# Side-chain swaps in a minibinder against RclR

The target is RclR, an RCS-specific helix-turn-helix transcriptional activator from Eubacteriales. The binding site is a mostly helical surface that mixes aromatic, aliphatic and charged side chains with stretches of accessible backbone.

Target sequence: MLLAETETIRSQNIETNGVDIERVKTMMQYIHEHYMERLTLGSIANAANISNRECARCFQRCIGISPVNYLNDYRVRMAAQMLLQTSDSVLTISENCGFSSSSYFARVFHDAMNCTPKEYRRDH

Starting binder sequence: MSERERYRKIDELEKIAAKIIREEFPDKVSNEKDLYDKAFDLAWPFLFEGEEIKEENVRRFVREILGR

Backbone model:
Amino acid sequence: MLLAETETIRSQNIETNGVDIERVKTMMQYIHEHYMERLTLGSIANAANISNRECARCFQRCIGISPVNYLNDYRVRMAAQMLLQTSDSVLTISENCGFSSSSYFARVFHDAMNCTPKEYRRDH
Amino acid sequence: MSERERYRKIDELEKIAAKIIREEFPDKVSNEKDLYDKAFDLAWPFLFEGEEIKEENVRRFVREILGR
């Protein structure tokens, strides 16, 4: 069912879907290269030369998640790797992943991983 | 879907996609970071379409995106 509907939509929206896909790929690559820096919705959107509103719409249409939630999940993924690959403190890892607040980092990490960064390092 | 459930599913999909990319599309990636970044990025549209998470479904999806 979903694949058949997707094919029908694709045939009717090939040029629009292609533009959205390329924009999201560009913005994802920007995030991969800059996640450690302070990022805003605006800086992500500027990578694809589009507005904040269109950035959010592209992410929602193509992958069903907001740009901020994608960024946070990518940062948590990077933090998890750093916890296992380095002996850096949790504070240092939070900063190296671009979180402006260690308390925000801890909340986002726990929400994603169902454990604290210290527990993650201990148990893996 | 909760953030925990979403992250867990994305993590599972990334591992499956990375395996398939390494097996079938090593020429499409430049290094291990690129491999896992591509796998991570492929996980999102797969999850959004709601298909059952299992290797044969993920393999078909990866082939559609990276292959012929």
């Amino acid at each position: 069912m979903l694949l058949a509907e997707t094919e029908t939509i694709r045939s009717q929206n090939i040029e629009t879907n292609g533009v959205d896909i390329e924009r999201v790929k560009t913005m994802m690559q920007y995030i991969h290269e800059h996640y450690m820096e302070r990022l805003t919705l605006g800086s992500i959107a500027n990578a694809a030369n589009i507005s904040n509103r269109e950035c959010a719409r592209c992410f929602q249409r193509c992958i069903g998640i907001s740009p901020v939630n994608y960024l946070n999940d990518y940062r948590v993924r990077m933090a998890a790797q750093m916890l296992l690959q380095t002996s850096d403190s949790v504070l240092t890892i939070s900063e190296n992943c671009g979180f402006s607040s260690s308390s925000y980092f801890a909340r986002v990490f726990h929400d994603a991983m169902n454990c604290t960064p210290k527990e993650y390092r201990r148990d893996h | 879907m909760s953030e925990r459930e979403r992250y867990r599913k994305i993590d599972e999909l990334e591992k499956i996609a990375a395996k398939i990319i390494r097996e079938e599309f090593p020429d499409k990636v430049s290094n291990e970071k690129d491999l896992y970044d591509k796998a991570f990025d492929l996980a999102w549209p797969f999850l959004f379409e709601g298909e059952e998470i299992k290797e044969e479904n993920v393999r078909r999806f990866v082939r559609e995106i990276l292959g012929r």

The binder has 68 residues and meets the target mainly through its first and second helices. Each trial makes one or more swaps in the working design, meaning the best binder so far, and is judged against it. Swaps always refer to binder positions. Nothing here is measured in a laboratory: structures and outcomes alike are computed predictions.

## Trial 1: D37H

Is D37H, in helix 2, bad news for binding?

Result: Yes, predicted binding suffers badly. Binder Asp37 lies against target His32 and Tyr74, hydrogen bonds to that tyrosine and forms a salt bridge with target Arg77. With histidine, the binder cannot be placed reliably. A bulkier, mostly neutral ring is probably a poor substitute for a carboxylate beside arginine. Asp37 stays.

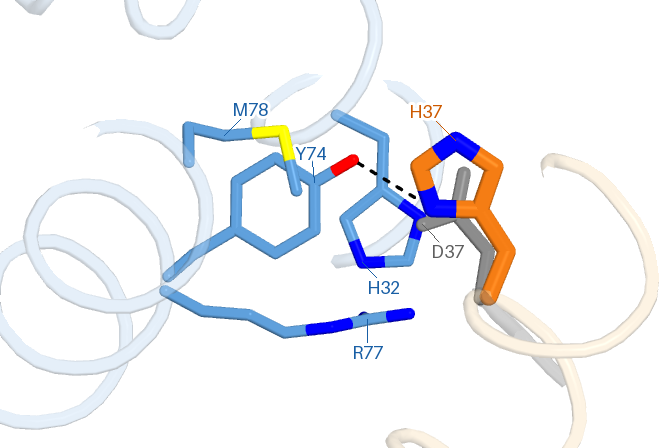
D37H beside target His32, Tyr74 and Arg77, with the old side chain gray, the new one orange and target residues blue. Each close-up shows one of several predicted models, with close polar atoms joined by dashes; some don't hold up in repeat predictions, and the text doesn't count them.

## Trial 2: F48H

With F48H in helix 2, would the binder hold the target more firmly?

Result: Yes, a firmer hold is predicted. Binder Phe48 rests on target Cys62, Ile63 and Gly64. Histidine keeps these contacts and adds a hydrogen bond to the backbone of target Arg61. The gain plausibly comes from a compact ring that still lies flat but also offers a polar nitrogen. F48H joins the working design.

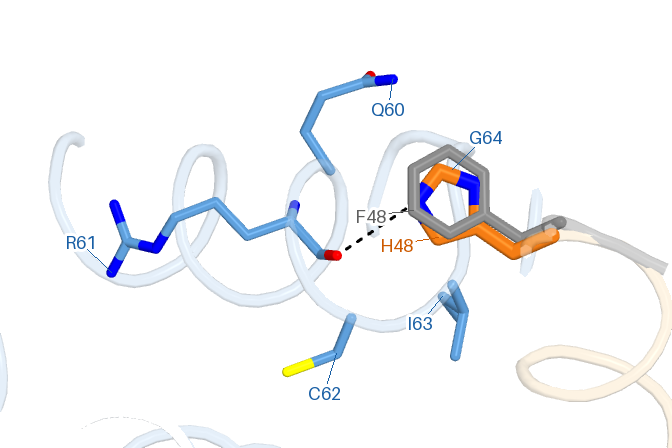
F48H beside the target stretch from Gln60 to Gly64.

## Trial 3: E3V/R4K/D37L

Is E3V/R4K/D37L, spanning helices 1 and 2, a favorable change?

Result: No, it is modelled as highly unfavorable. Beforehand, binder Glu3 sits near the like charge of target Asp111, and binder Arg4 touches target Asn114. The variant yields no dependable complex. Leucine cannot supply the polar bonds of binder Asp37, a likely cause, although the swaps are not tested separately. None is kept.

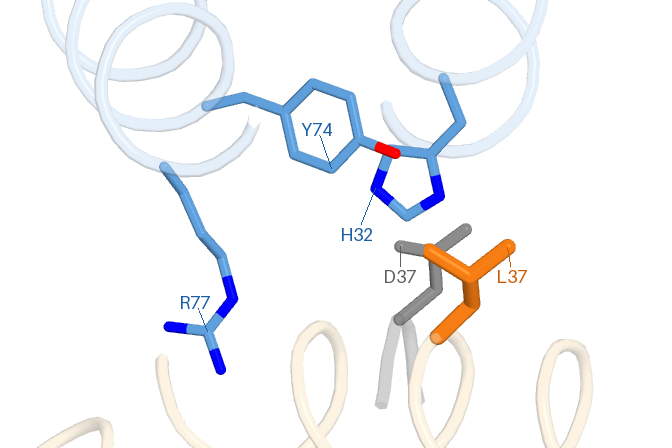
D37L with target His32, Tyr74 and Arg77.

## Trial 4: E3R/F40W

Does E3R/F40W, in helices 1 and 2, spell trouble for binding?

Result: No, good news: predicted binding rises. Where binder Glu3 faces the negative charge of target Asp111, arginine forms a salt bridge with target Asp73 and a hydrogen bond to the backbone of target Val108. Binder Trp40 keeps phenylalanine's contacts with target Tyr70, Asp73, Tyr74 and Arg77, and adds a hydrogen bond to Tyr70, which phenylalanine has no donor to make.

Binder Glu14 stops packing against target Arg77. Better charge matching, the larger ring or both may explain the gain, and both swaps carry forward.

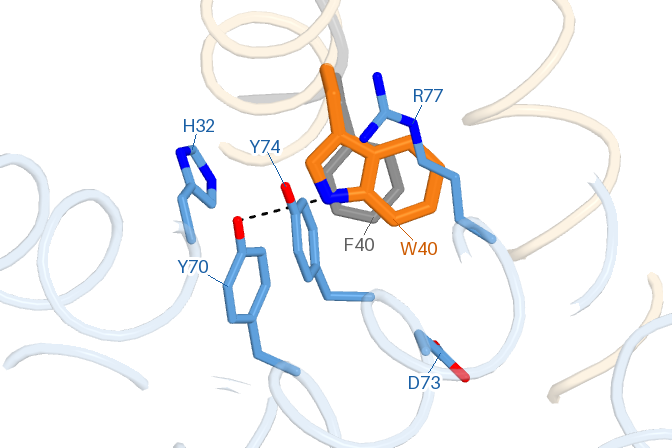
F40W among target Tyr70, Asp73, Tyr74 and Arg77.

## Trial 5: D41F

Would D41F, in helix 2, give the binder a firmer grip?

Result: No, the computed grip is much weaker. Binder Asp41 touches target Met28 and hydrogen bonds to target His32 and Tyr70. Phenylalanine spreads over target Lys25, Met28, Gln29 and His32 without those bonds, and helix 1 contacts shift too. The wider packing apparently cannot replace well-placed polar partners. Asp41 stays.

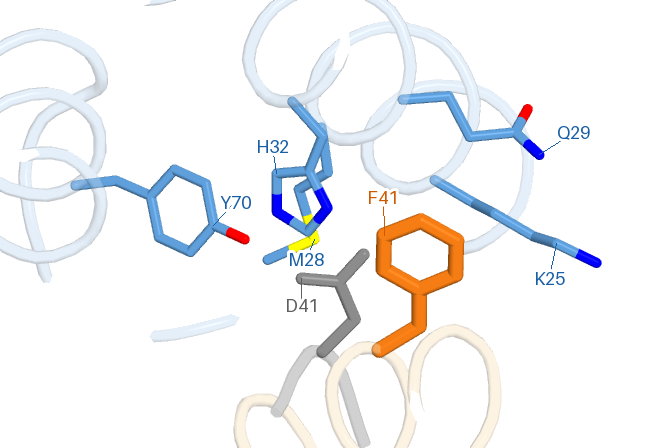
D41F near target Lys25, Met28, Gln29, His32 and Tyr70.

## Trial 6: W40S

Could W40S, in helix 2, count as favorable for binding?

Result: No, the prediction is strongly unfavorable. Binder Trp40 nestles among target Tyr70, Asp73, Tyr74 and Arg77, and with serine no convincing bound arrangement emerges. Serine can hydrogen bond, but is presumably far too small to cover this surface. The working design keeps Trp40.

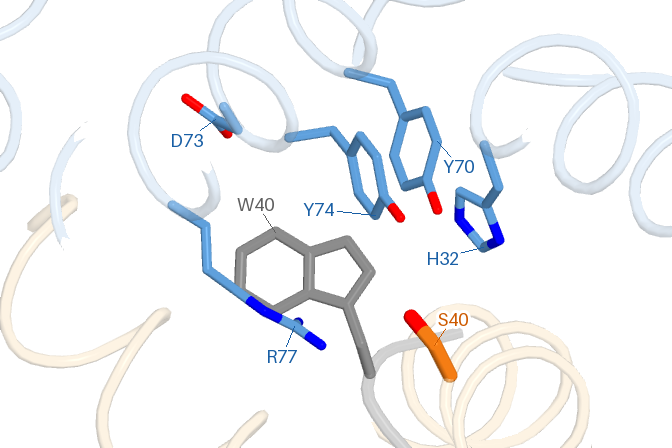
W40S with target Tyr70, Asp73, Tyr74 and Arg77.

## Trial 7: W40S/H48P

Is W40S/H48P, both in helix 2, bad news for the interaction?

Result: Yes, expected binding falls steeply, and the binder's placement is uncertain. Serine alone already does comparable harm, so proline's share is unknown. Proline does remove the ring that bonds to the backbone of target Arg61, and it tends to disrupt helices. Both swaps are dropped.

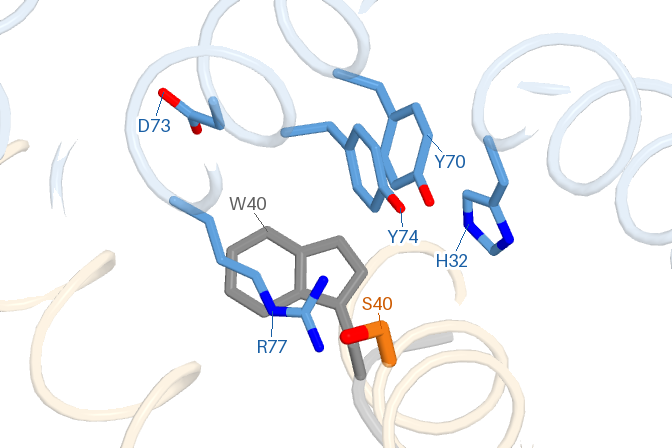
W40S near target Tyr70, Asp73, Tyr74 and Arg77, with the variant overlaid on the earlier design's pose.

## Trial 8: R6N/E49D

With R6N/E49D in helices 1 and 2, would the binder cling more tightly?

Result: No, it is predicted to cling far less tightly. Binder Arg6 lies along target Ile65, which the shorter asparagine only grazes. Binder Arg3 also loses its bond to the backbone of target Val108, while binder Arg4 gains a backbone bond to target Asp111. Neither acid at binder position 49 has a lasting target contact. Losing Arg6 may matter most, but these modest changes do not fully explain so large a drop. Neither swap is kept.

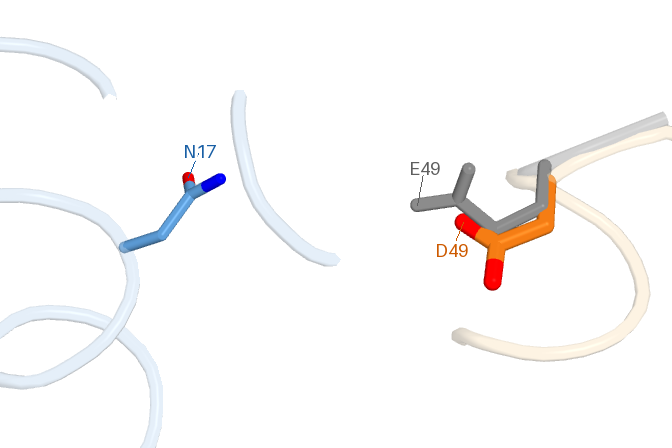
E49D shown with target Asn17.

## Trial 9: H48Y

Is H48Y, in helix 2, a favorable swap?

Result: No, it is computed to be very unfavorable. Tyrosine still covers target Cys62, Ile63 and Gly64, but lacks histidine's hydrogen bond to the backbone of target Arg61. Phenylalanine lacks it too, so that loss may be only part of the story; tyrosine's extra length could also fit poorly. His48 stays.

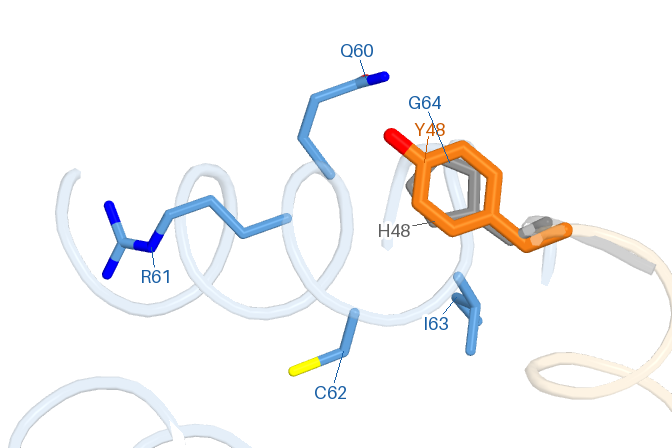
H48Y beside target Arg61, Cys62, Ile63 and Gly64.

## Trial 10: D37A

Does D37A, in helix 2, hurt binding?

Result: Yes, modelled binding suffers. Alanine only brushes target His32 and Arg77, giving up aspartate's hydrogen bond to target Tyr74 and salt bridge with Arg77. The backbone of binder Tyr36 also loses its bond to that arginine. The penalty is milder than with histidine, perhaps because alanine removes the charge without adding bulk. Asp37 remains.

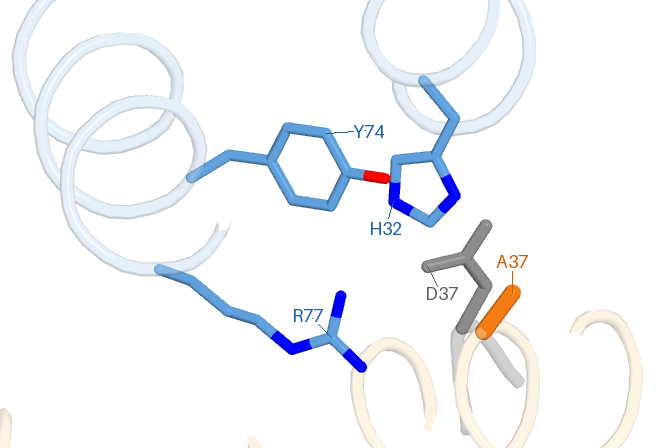
D37A facing target His32, Tyr74 and Arg77.

## Trial 11: R3V/Y7I/W40I

Would R3V/Y7I/W40I, across helices 1 and 2, strengthen the hold?

Result: No, the predicted hold is far weaker, with no trustworthy placement on the target. In the working design, binder Arg3 pairs with target Asp73, and binder Tyr7 and Trp40 both press against that same residue and its neighbors. Smaller branched side chains probably lack both the reach and the polar groups needed here, though no single swap can be blamed. All are discarded.

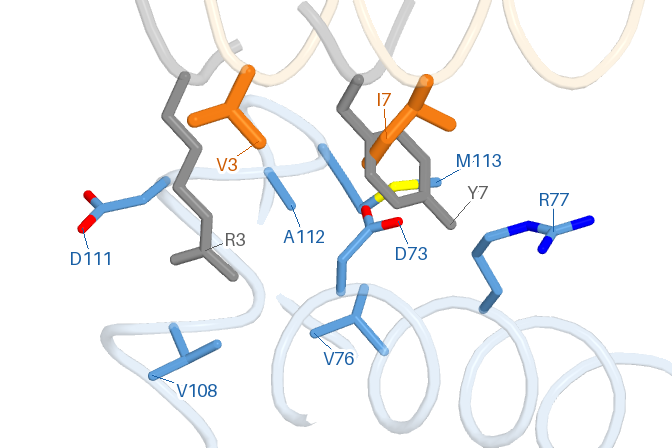
R3V/Y7I near target Asp73, Val76, Arg77, Val108, Ala112 and Met113.

## Trial 12: K33L/H48T

Does K33L/H48T, at opposite ends of helix 2, favor binding?

Result: No, the modelled effect is sharply unfavorable. Binder Lys33 only skims target His32 and Tyr74, whereas binder His48 both packs and hydrogen bonds along target Arg61 to Gly64. Losing the histidine ring is therefore the likelier cause, but the swaps come together and the variant's position is too uncertain to inspect. The working design is unchanged.

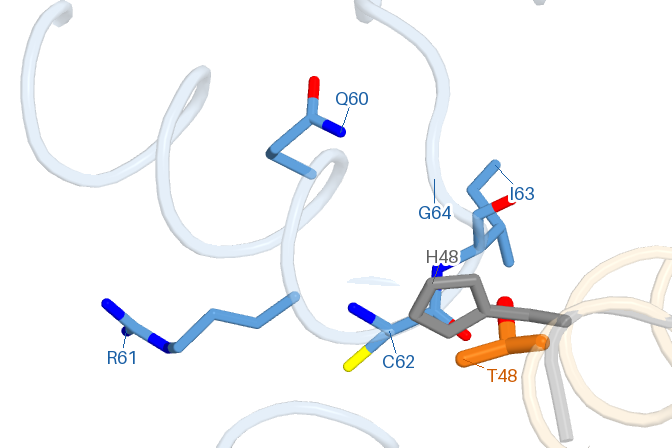
H48T beside target Gln60 to Gly64, with the variant overlaid on the earlier design's pose.

## Trial 13: E14L

Is E14L, in helix 1, bad news for binding?

Result: No, good news: computed binding improves. Binder Glu14 forms a salt bridge with target Arg77, which leucine hardly reaches. Hydrogen bonds from binder Arg3 to target Val108 and from binder Tyr36 to target Arg77 also disappear, so the contacts do not explain the gain. Leucine suits helices and might steady the binder itself. E14L enters the working design.

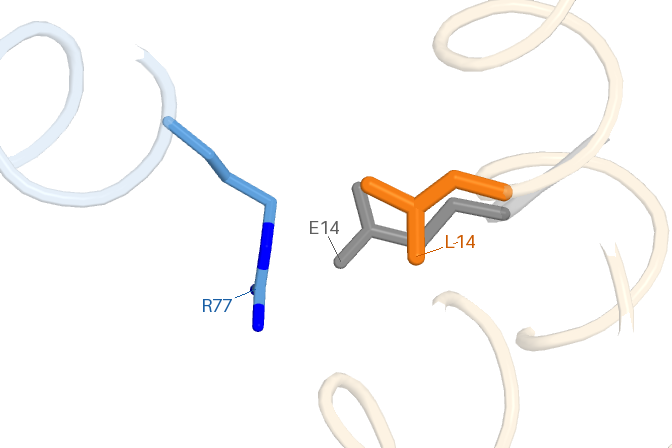
E14L next to target Arg77.

## Trial 14: D41F

With Leu14 now in place, would D41F make the binder hold on more firmly?

Result: No, much less firmly, by prediction. Phenylalanine touches target Met28, Gln29 and His32, but again forfeits the hydrogen bonds to target His32 and Tyr70. Binder Asp37, a helical turn away, also loses its contact with His32 and its bond to target Tyr74, suggesting that the ring disturbs the surrounding polar network. Asp41 stays.

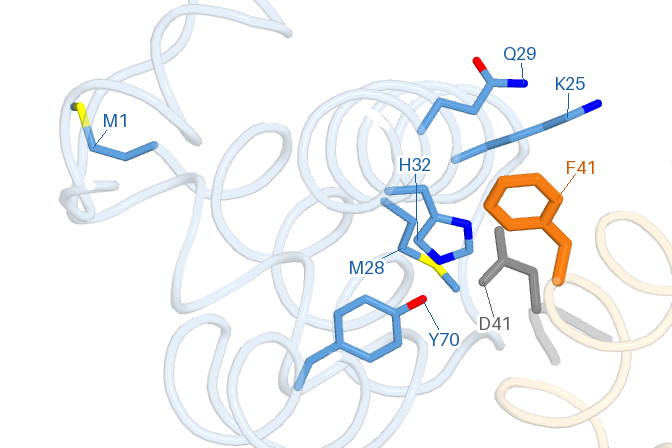
D41F among target Met28, Gln29, His32 and Tyr70.

## Trial 15: W40V/E51M

Is W40V/E51M, in helix 2 and the following loop, a favorable change?

Result: No, it is predicted to be markedly unfavorable. The binder docks differently, with its Val40 against target Lys25 and Met28, away from the surface around target Tyr70 and Tyr74 that tryptophan covers. Binder position 51 has no persistent target contact before or after. Losing the large ring is the probable cause, in line with W40S. Neither swap carries forward.

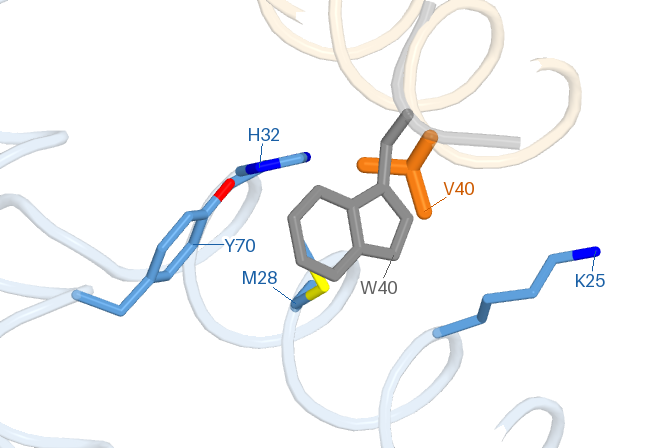
W40V with target Lys25, Met28, His32 and Tyr70, the old binder overlaid on the new pose.

## Trial 16: Y7V

Does Y7V, in helix 1, spell trouble for binding?

Result: Yes, expected binding drops a long way. Binder Tyr7 spans target Asp73, Val76, Ala112 and Met113, while valine reaches only Ala112. Binder Arg3 picks up contacts with target Asp111 and Ala112, but these seem unable to make up for a ring that bridges neighboring target helices. Tyr7 stays.

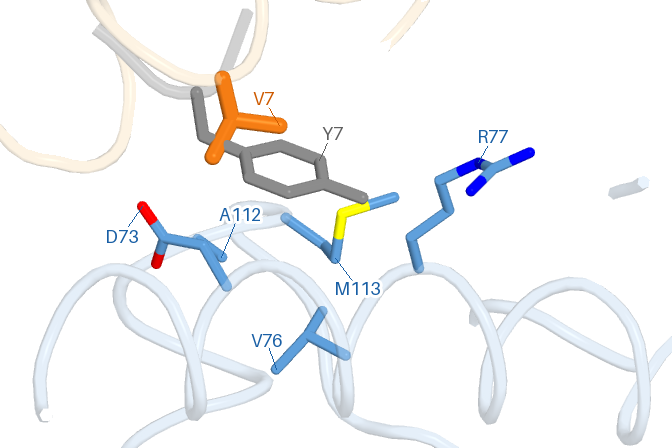
Y7V with target Asp73, Val76, Ala112 and Met113.

## Trial 17: W44Y/E51G/I65V

With W44Y/E51G/I65V, in helix 2, the loop and helix 3, would the grip be firmer?

Result: Yes, the modelled grip is firmer. Binder Tyr44 keeps tryptophan's contacts with target Ile63, Ile65, Tyr70 and Asp73, and adds a hydrogen bond to Asp73. The binder's own Ile65 touches target Leu3, whereas its replacement makes no steady target contact, nor does either residue at binder position 51.

Elsewhere, binder Arg3 settles against target Asp111 and Ala112, and binder Trp40 loses its hydrogen bond to target Tyr70. The new tyrosine hydroxyl may help, but its effect is not isolated. All three swaps are kept.

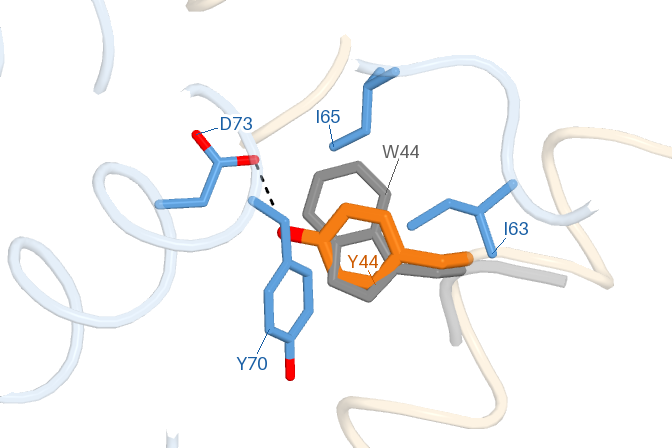
W44Y among target Ile63, Ile65, Tyr70 and Asp73.

## The final design

The best design overall carries E3R/E14L/F40W/W44Y/F48H/E51G/I65V. It is predicted to bind far better than the starting binder, and its interface is modelled with confidence.

Final binder sequence: MSRRERYRKIDELLKIAAKIIREEFPDKVSNEKDLYDKAWDLAYPFLHEGGEIKEENVRRFVREVLGR

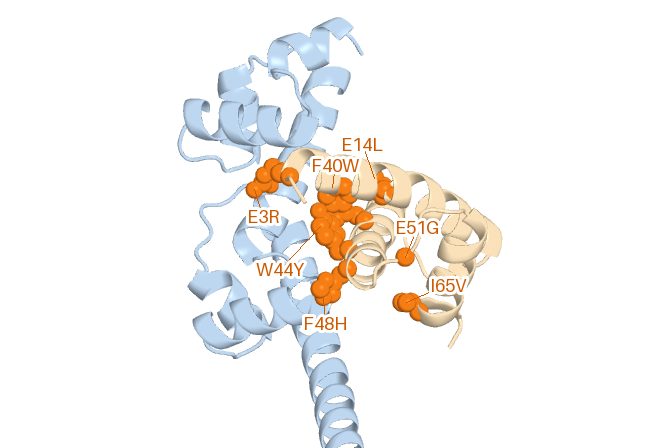
The whole final complex, with the target pale blue, the binder pale orange and side chains that differ from the start as orange spheres.

## What this target wants from a binder

The predictions favor an aromatic core at binder positions 7, 40 and 44. Tyr7 reaches from target Asp73 and Val76 to Ala112 and Met113, Trp40 covers target Tyr70, Tyr74 and Arg77, and Tyr44 lies over target Ile63 and Ile65 while bonding to Asp73. Every variant that shrinks position 7 or 40 fares much worse.

Beside that core, they favor short acidic side chains: binder Asp37 for target Tyr74 and Arg77, and binder Asp41 for target His32 and Tyr70. At position 48, histidine does best among the residues tried, probably because it both packs and reaches the backbone of target Arg61. Arginines at binder positions 3 and 6 complement target Asp73, though their support comes only from combined swaps. Not every salt bridge is needed, since position 14 does better with leucine.

The predictions argue against cutting down the central rings to small side chains, replacing either aspartate with a neutral or greasy residue, and putting tyrosine at position 48.